How does a binder grip a surface that is both greasy and polar? This site on a Desulfovibrio lysozyme inhibitor of the LprI family combines helices rich in methionine, leucine and aromatic residues with loops that carry several acidic and small residues. A partner has to cover the nonpolar side chains without stranding polar groups away from water.

The target sequence is: MNPPTGSQSTAPDADQDDFSPAQADSLFSPAYQACMDRAAGVTTDMQDCIAAELERLEKVIALKQVALAPVLGEERAKSLHEAVVAWESLRKNGSSAMYDPDGGTLSPLIASMWYLEQTARMAQWLNNLGENAE

The binder, a 122-residue nanobody, starts as: QVQLVESGGGLVQAGASLRLSCAASGSISISSMTIMGWYRQAPGKQRELVAAIFIGQGFKNYADSVKGRFTISRDRAKNMVYLQMNSLKPEDTAVYYCNFRNLDFSSPEESWGQGTQVTVSS

Predicted complex (target, then binder):
């Protein structure tokens, strides 16, 4: 007995626009994108990918702050430090705000990805600031 | 605002397949934190995530109960999101809702479709 709508069962399982968009702009490393592709939508594996990329980016941020301080001079270095402190508070509290305790497994993933994005944007900003400061 | 229309539900036997469609229209703004997804709610149960796609980045996420059986996909040109449901079980019987969320602080937005019924007979 064929159900009225079940005749669609012949569709291939992965062919509609499964083009990998892990080639999103250069905010994240190729290793992160490959990791997320391998995770294949499994939340815990995706969280591991996010954690690895965070570790990489936090090292970039730390190294850039050290490198920029002598180039900026005392007053601008102090302002940068205060900006980094404010940024830490923003990414932590914003991530907490993104977390819906009733949102299932997607909610902590959303919060983690938002936190990662703020981290990547800070790294990018410091890179750009260093190039302009000469 | 974004309006969502689901289609493709129906009555099928266990083991069959269905493909749900969600057409998005209206003022659509896409950022890295824009998400479309499918939720379902069976009678007497809470609404639960089935699958989501971060449409700005393309990453997908699945509930454990559907992993390997269901696939979410997107047609960017048509603003369509699909849920291919294979190896359907009676426990998959529910109303399936399409969801759109933009989590941009400056323009937060969420929309739900009216839902489409999926019934899987044993």
């Amino acid at each position: 007995m064929n159900p009225p709508t079940g005749s669609q069962s012949t569709a291939p399982d992965a062919d509609q626009d499964d083009f990998s968009p892990a080639q999103a702009d250069s905010l994240f490393s190729p290793a992160y994108q490959a990791c997320m592709d391998r995770a294949a939508g499994v939340t815990t594996d995706m969280q591991d990918c996010i954690a690895a990329e965070l570790e990489r980016l936090e090292k970039v941020i730390a190294l850039k702050q050290v490198a920029l301080a002598p180039v900026l001079g005392e007053e601008r270095a102090k302002s940068l430090h205060e900006a980094v402190v404010a940024w830490e508070s923003l990414r932590k509290n914003g991530s907490s705000a993104m977390y819906d305790p009733d949102g299932g497994t997607l909610s902590p993933l959303i919060a983690s990805m938002w936190y990662l994005e703020q981290t990547a944007r800070m790294a990018q900003w410091l890179n750009n600031l260093g190039e302009n400061a000469e | 605002q974004v309006q969502l229309v689901e289609s493709g539900g129906g009555l099928v036997q266990a083991g069959a397949s269905l493909r749900l469609s969600c057409a998005a229209s209206g003022s659509i703004s896409i950022s890295s934190m824009t998400i479309m997804g499918w939720y379902r709610q069976a009678p007497g149960k809470q609404r639960e995530l089935v699958a989501a796609i971060f449409i700005g980045q393309g990453f997908k996420n699945y509930a454990d109960s559907v992993k390997g059986r269901f696939t979410i996909s997107r047609d960017r040109a048509k603003n369509m999101v699909y849920l291919q449901m294979n190896s359907l079980k009676p426990e998959d019987t529910a109303v399936y809702y399409c969801n759109f969320r933009n989590l941009d602080f400056s323009s937060p937005e969420e929309s739900w479709g009216q839902g489409t019924q999926v019934t899987v007979s044993s």

Every structure and outcome here is computed, and none is measured. Numbering runs sequentially along each chain, without an antibody scheme. All mutations are in the binder, whose variable loops are CDR1, CDR2 and CDR3, and each round is built on and compared with the best design so far.

Do Gly58Pro and Asn61Lys, both in CDR2, leave binding unchanged? No, predicted binding falls sharply. The binder's Asn61 normally hydrogen-bonds to target Thr43 and the Gly41 backbone while resting against Leu106 and Leu109, whereas the binder's Gly58 only grazes target Pro21. The variant cannot be placed reliably. Lysine may be too long for the amide's niche, or proline may distort the loop.

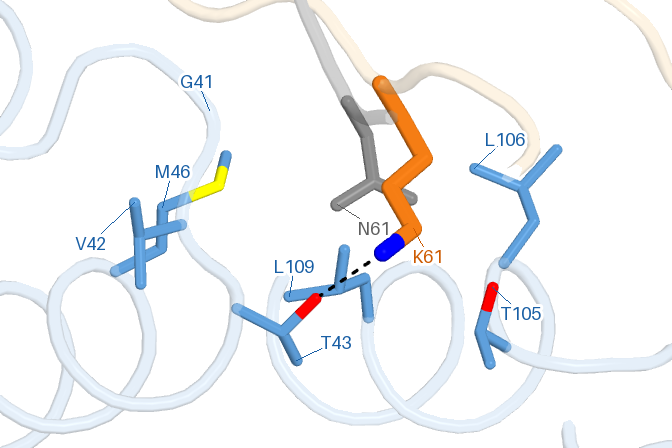
Asn61Lys is shown with the old side chain gray, the new one orange and target residues, including Gly41 and Thr43, blue. Here and below, any dashes link polar atoms that lie close in one sampled model; the text goes by what most predictions agree on, which may be fewer bonds.

Is it true that Phe54Tyr, Asn61Gln, Arg101Pro and Phe105Gly would leave binding unaffected? No, it is expected to drop steeply, and no dependable pose emerges. The binder's Phe54 ordinarily lies against target Leu106, Leu109, Ile110 and Met113, a patch that may resist a hydroxyl. Glycine at binder position 105 also removes the ring covering target Trp114, but no single mutation can be blamed.

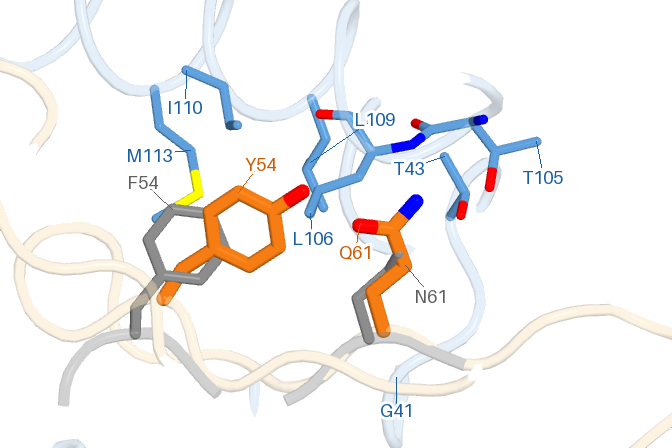
Asn61Gln and Phe54Tyr are overlaid on the earlier pose near target Thr43, Leu109 and Met113.

Is the CDR3 variant Arg101Ile with Leu103Phe affinity-enhancing, affinity-reducing or neutral? Affinity-reducing, by prediction. The arginine brushes target Leu106 and Ile110, while isoleucine finds no lasting partner. Phenylalanine keeps leucine's contacts with target Met98 and Ile110. The binder shifts, but these small contact changes hardly explain the loss.

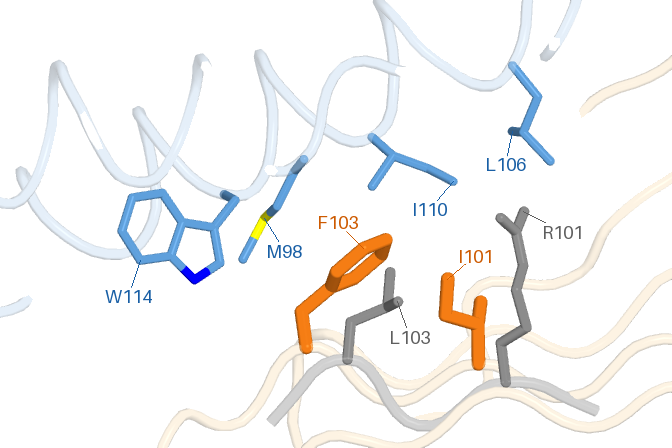
Leu103Phe and Arg101Ile appear with target Met98, Leu106 and Ile110.

Do Ser32Asn, Gly58Pro, Asn61Ser and Phe105Val leave binding unchanged? No, computed binding goes far down, leaving the pose uncertain. The mutations put at risk the hydrogen bond from Ser32 in CDR1 to target Glu117, along with the packing on target Trp114. Serine may also be too short to reach target Gly41 and Thr43 as asparagine does.

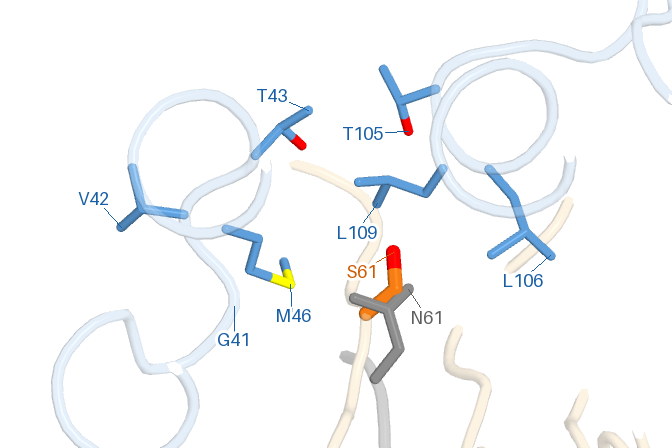
Asn61Ser is drawn beside target Gly41, Thr43 and Leu109.

Would Ser32Tyr, Phe54Leu, Gly58Trp and Arg101Leu leave binding unaffected? No, predicted binding drops heavily. Without a trustworthy pose the cause is a guess: bulky rings replacing small residues near target Glu117 and Pro21 may crowd the interface, while leucine may cover the helical patch less well than the binder's Phe54.

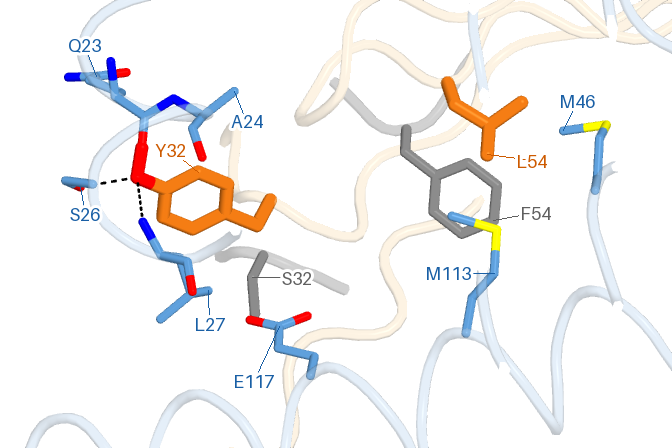
Ser32Tyr and Phe54Leu appear with target Ala24, Met113 and Glu117.

Does Lys60Ile with Phe105Val enhance affinity, reduce it or do neither? It greatly reduces modelled affinity, and the binder has no convincing placement. Its Lys60 only skims target Gly41 and Met46 beforehand, so losing the ring against target Trp114 is a tempting explanation, though the pair does not isolate it.

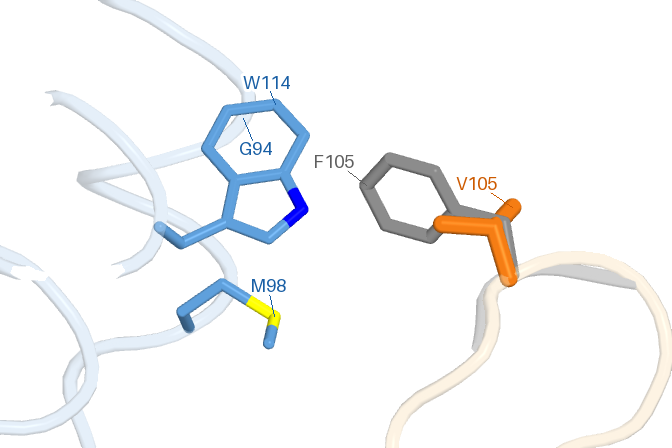
Phe105Val is overlaid on the earlier pose beside target Met98 and Trp114.

Do Ser32His, Ile35Thr, Phe54Leu and Asn61Gln leave binding unchanged? No, it is predicted to be much weaker, again with no reliable pose. Threonine brings polarity where the binder's Ile35 meets target Ile110, and glutamine's extra carbon may push the amide out of register with target Gly41 and Thr43. The starting design remains the best so far.

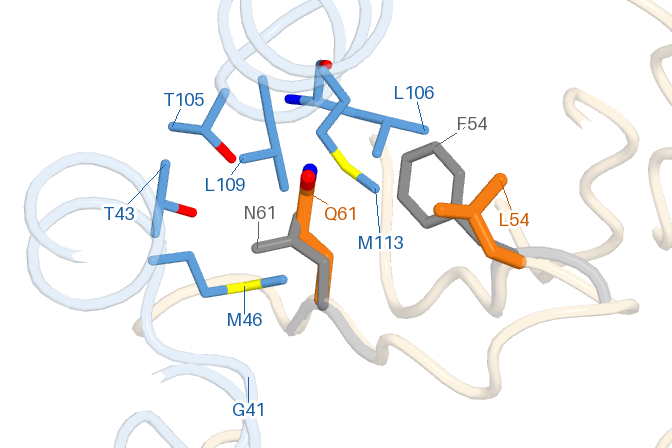
Asn61Gln and Phe54Leu are overlaid on the earlier pose near target Gly41, Thr43 and Met113.

Is it true that Phe59Lys and Leu103Phe would leave binding unaffected? No, predicted binding rises, and both are carried forward. In CDR2, Phe59 lies against target Tyr32 and Met36; lysine instead hydrogen-bonds to target Gln33 and leans on Met36 and Met113. The binder shifts, its Asn61 leaving target Leu106 and its Gln57 gaining target Phe28, Tyr32 and Met113. Leu103Phe keeps the same partners and also appears in an earlier loss, so the CDR2 rearrangement seems the likelier cause.

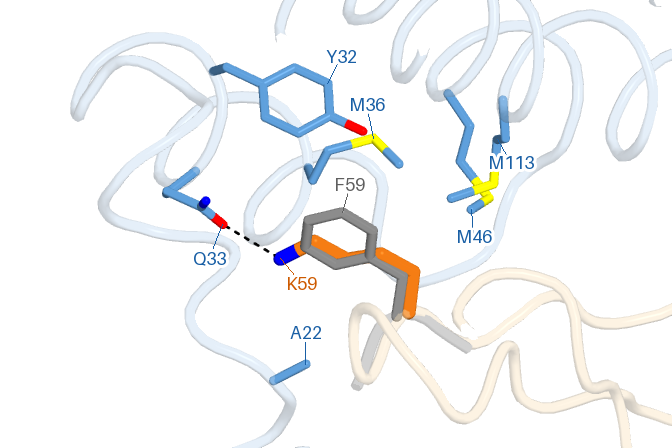
Phe59Lys is shown with target Tyr32, Gln33, Met36 and Met113.

Is the combination of Gly56Gln, Lys59Leu, Lys60Pro and Asn102Asp affinity-enhancing, affinity-reducing or neutral? Affinity-enhancing, as modelled, and all four stay. Leucine keeps target Met36 and Met113 but gives up the hydrogen bond, proline forfeits a salt bridge that the binder's Lys60 now makes with target Asp15, and the other new residues make no stable contact. As the pose moves, binder Asn61 takes over from Phe54 against target Leu106, and binder Gln57 leaves target Phe28 and Tyr32. These contacts do not explain the gain; perhaps proline stiffens the loop usefully.

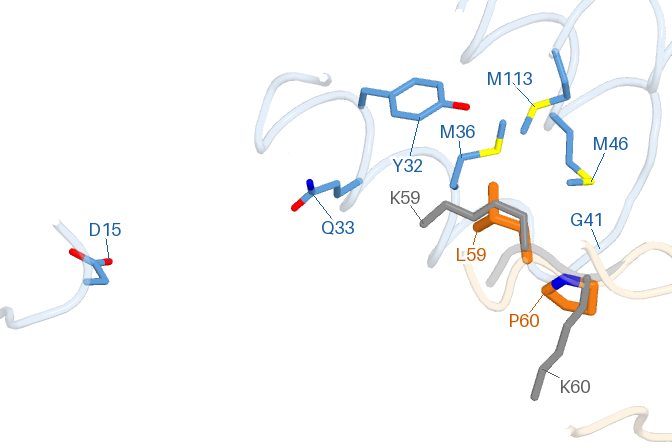
Lys59Leu and Lys60Pro appear with target Asp15, Gln33, Met36 and Met113.

Do Leu59Ile and Pro60Leu leave binding unchanged? No, predicted binding falls a long way. Isoleucine still meets target Met36 and Met113, and leucine, like proline, just grazes target Gly41 and Met46. The cause may therefore lie in side-chain branching or backbone shape, which contacts alone do not reveal.

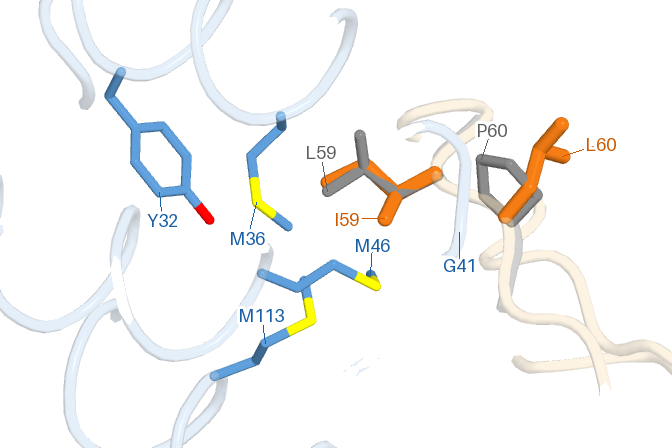
Leu59Ile and Pro60Leu are drawn with target Met36, Gly41, Met46 and Met113.

Would Ile35Arg and Leu59Val leave binding unaffected? No, a large drop is predicted, and the pose becomes unreliable. Arginine plausibly forces a bulky charge against target Ile110, while valine shortens the reach toward target Met36 and Met113.

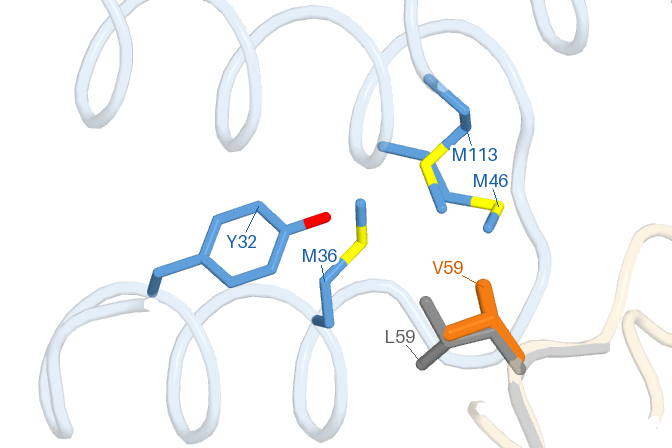
Leu59Val is overlaid on the earlier pose near target Met36 and Met113.

Does Ser32Phe with Ile35Val enhance affinity, reduce it or do neither? It enhances predicted affinity, and both CDR1 mutations are kept. Phenylalanine trades serine's hydrogen bond for packing against target Phe28, Met113 and Glu117, while valine only brushes target Leu106 and Ile110. The binder resettles: its Met33 replaces its Leu59 against target Met113, and its Asn61 exchanges target Leu106 for Met46. Burying more nonpolar surface probably outweighs the lost bond, though valine may contribute.

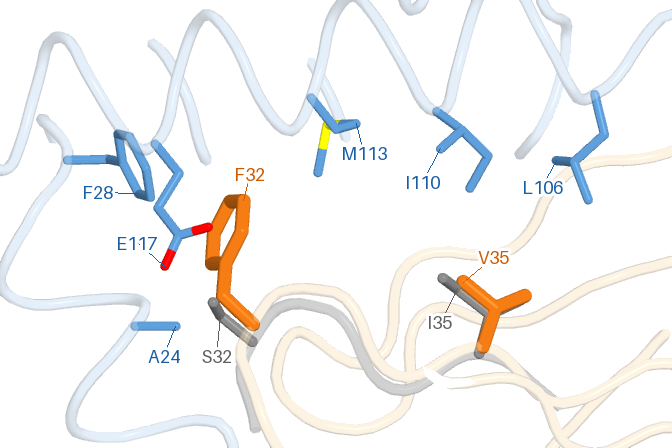
Ser32Phe and Ile35Val appear near target Phe28, Ile110, Met113 and Glu117, with the old binder overlaid on the new pose.

Do Asn61Tyr and Phe105Ile leave binding unchanged? No, computed binding goes down sharply. Tyrosine hydrogen-bonds to target Thr105 and touches Leu106, but abandons Gly41 and Thr43, and the binder's neighbouring Tyr62 loses its backbone hydrogen bond to target Gly41. Isoleucine retains target Met98 but loses Trp114. The new hydrogen bond apparently cannot repay these losses.

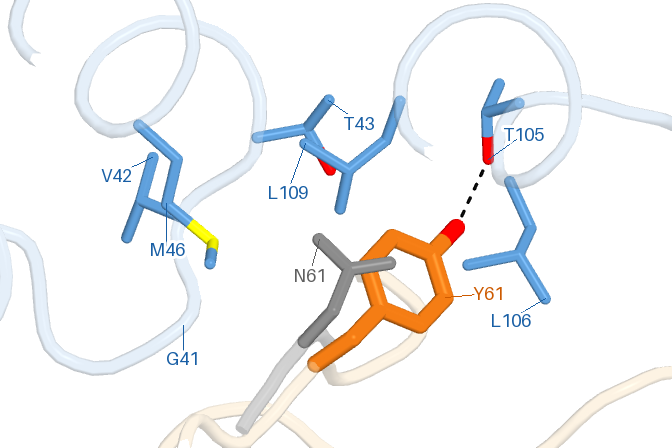
Asn61Tyr is shown with target Gly41, Thr43, Thr105 and Leu106.

Is it true that Ile28Val and Ile30Gly would leave binding unaffected? Yes, predicted binding is essentially the same, although the pose shifts. Neither CDR1 position holds a lasting target contact before or after, which probably explains the tolerance. Neither mutation is kept.

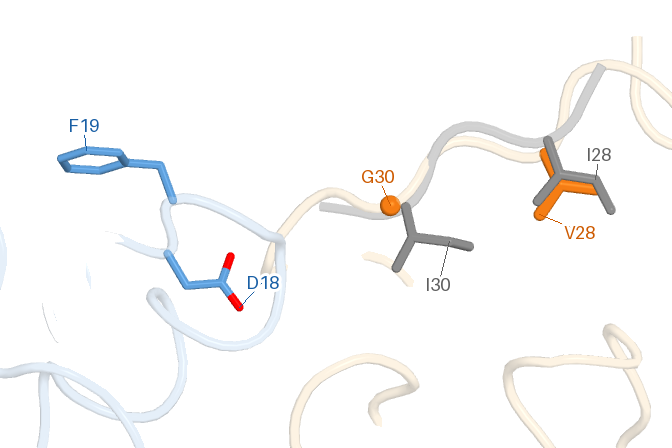
Ile30Gly and Ile28Val are drawn with target Asp18 and Phe19.

Is Phe32Asn with Phe54Leu affinity-enhancing, affinity-reducing or neutral? Strongly affinity-reducing, by prediction. In a shifted pose, asparagine hydrogen-bonds to target Glu117 but loses Phe28 and Met113, while leucine keeps target Met113 and loses Leu109 and Ile110. Broad coverage by rings appears to be worth more than the polar bond.

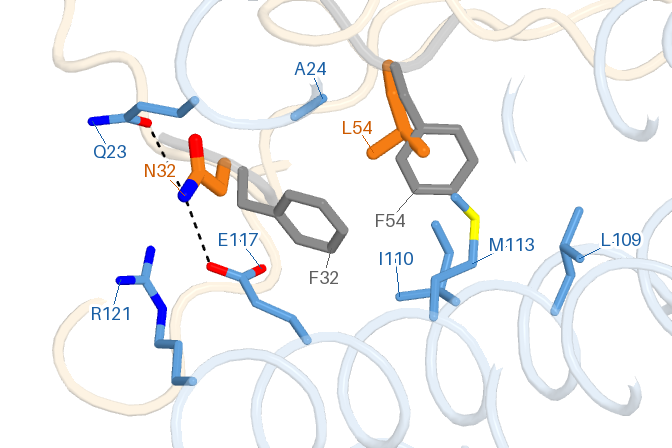
Phe32Asn and Phe54Leu appear with target Leu109, Ile110, Met113 and Glu117.

Do Phe32Leu, Met33Tyr, Phe54Thr and Gln56Val leave binding unchanged? No, modelled binding falls steeply. Tyrosine keeps target Trp114, swaps Ile110 and Met113 for Met98, and hydrogen-bonds to Glu117, while the binder's Arg101 gains a salt bridge to target Asp100. Yet leucine holds only target Glu117, threonine scarcely reaches target Met113, and valine has no steady partner. The lost packing seems to dominate.

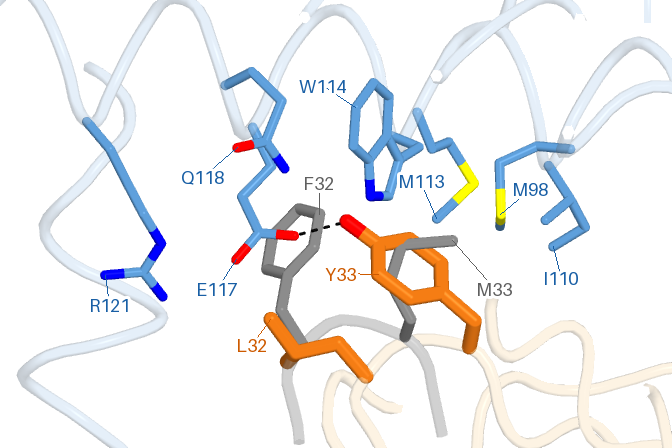
Met33Tyr and Phe32Leu are shown with target Met98, Met113, Trp114 and Glu117.

The best design overall carries Ser32Phe, Ile35Val, Gly56Gln, Phe59Leu, Lys60Pro, Asn102Asp and Leu103Phe. It has a confidently modelled interface and is predicted to bind far better than the start.

Its sequence is: QVQLVESGGGLVQAGASLRLSCAASGSISISFMTVMGWYRQAPGKQRELVAAIFIQQGLPNYADSVKGRFTISRDRAKNMVYLQMNSLKPEDTAVYYCNFRDFDFSSPEESWGQGTQVTVSS

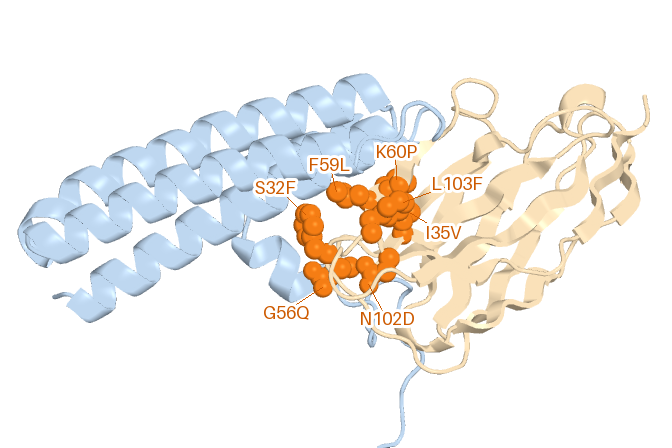
The final complex shows the target in pale blue, the binder in pale orange and the side chains that differ from the start as orange spheres.

The predictions favor broad nonpolar coverage of the target's helices. Binder Phe32 covers target Phe28 and Met113, binder Phe54 covers target Leu109, Ile110 and Met113, and binder Met33, Phe103 and Phe105 share the surface around target Met98, Ile110 and Trp114. They also favor a leucine at binder position 59 against target Met36, followed by proline. At the target's Gly41 and Thr43 they favor a precise polar fit, supplied by the short amide of binder Asn61 and the backbone of binder Tyr62.

Because mutations come in groups, these preferences are inferences. Still, every round that replaces binder Phe54, Asn61 or Phe105 fares far worse, as do those placing a polar or charged residue at binder position 35. The predictions favor avoiding such changes, and keeping the rings at binder positions 32, 54 and 105 even when a replacement offers a new hydrogen bond.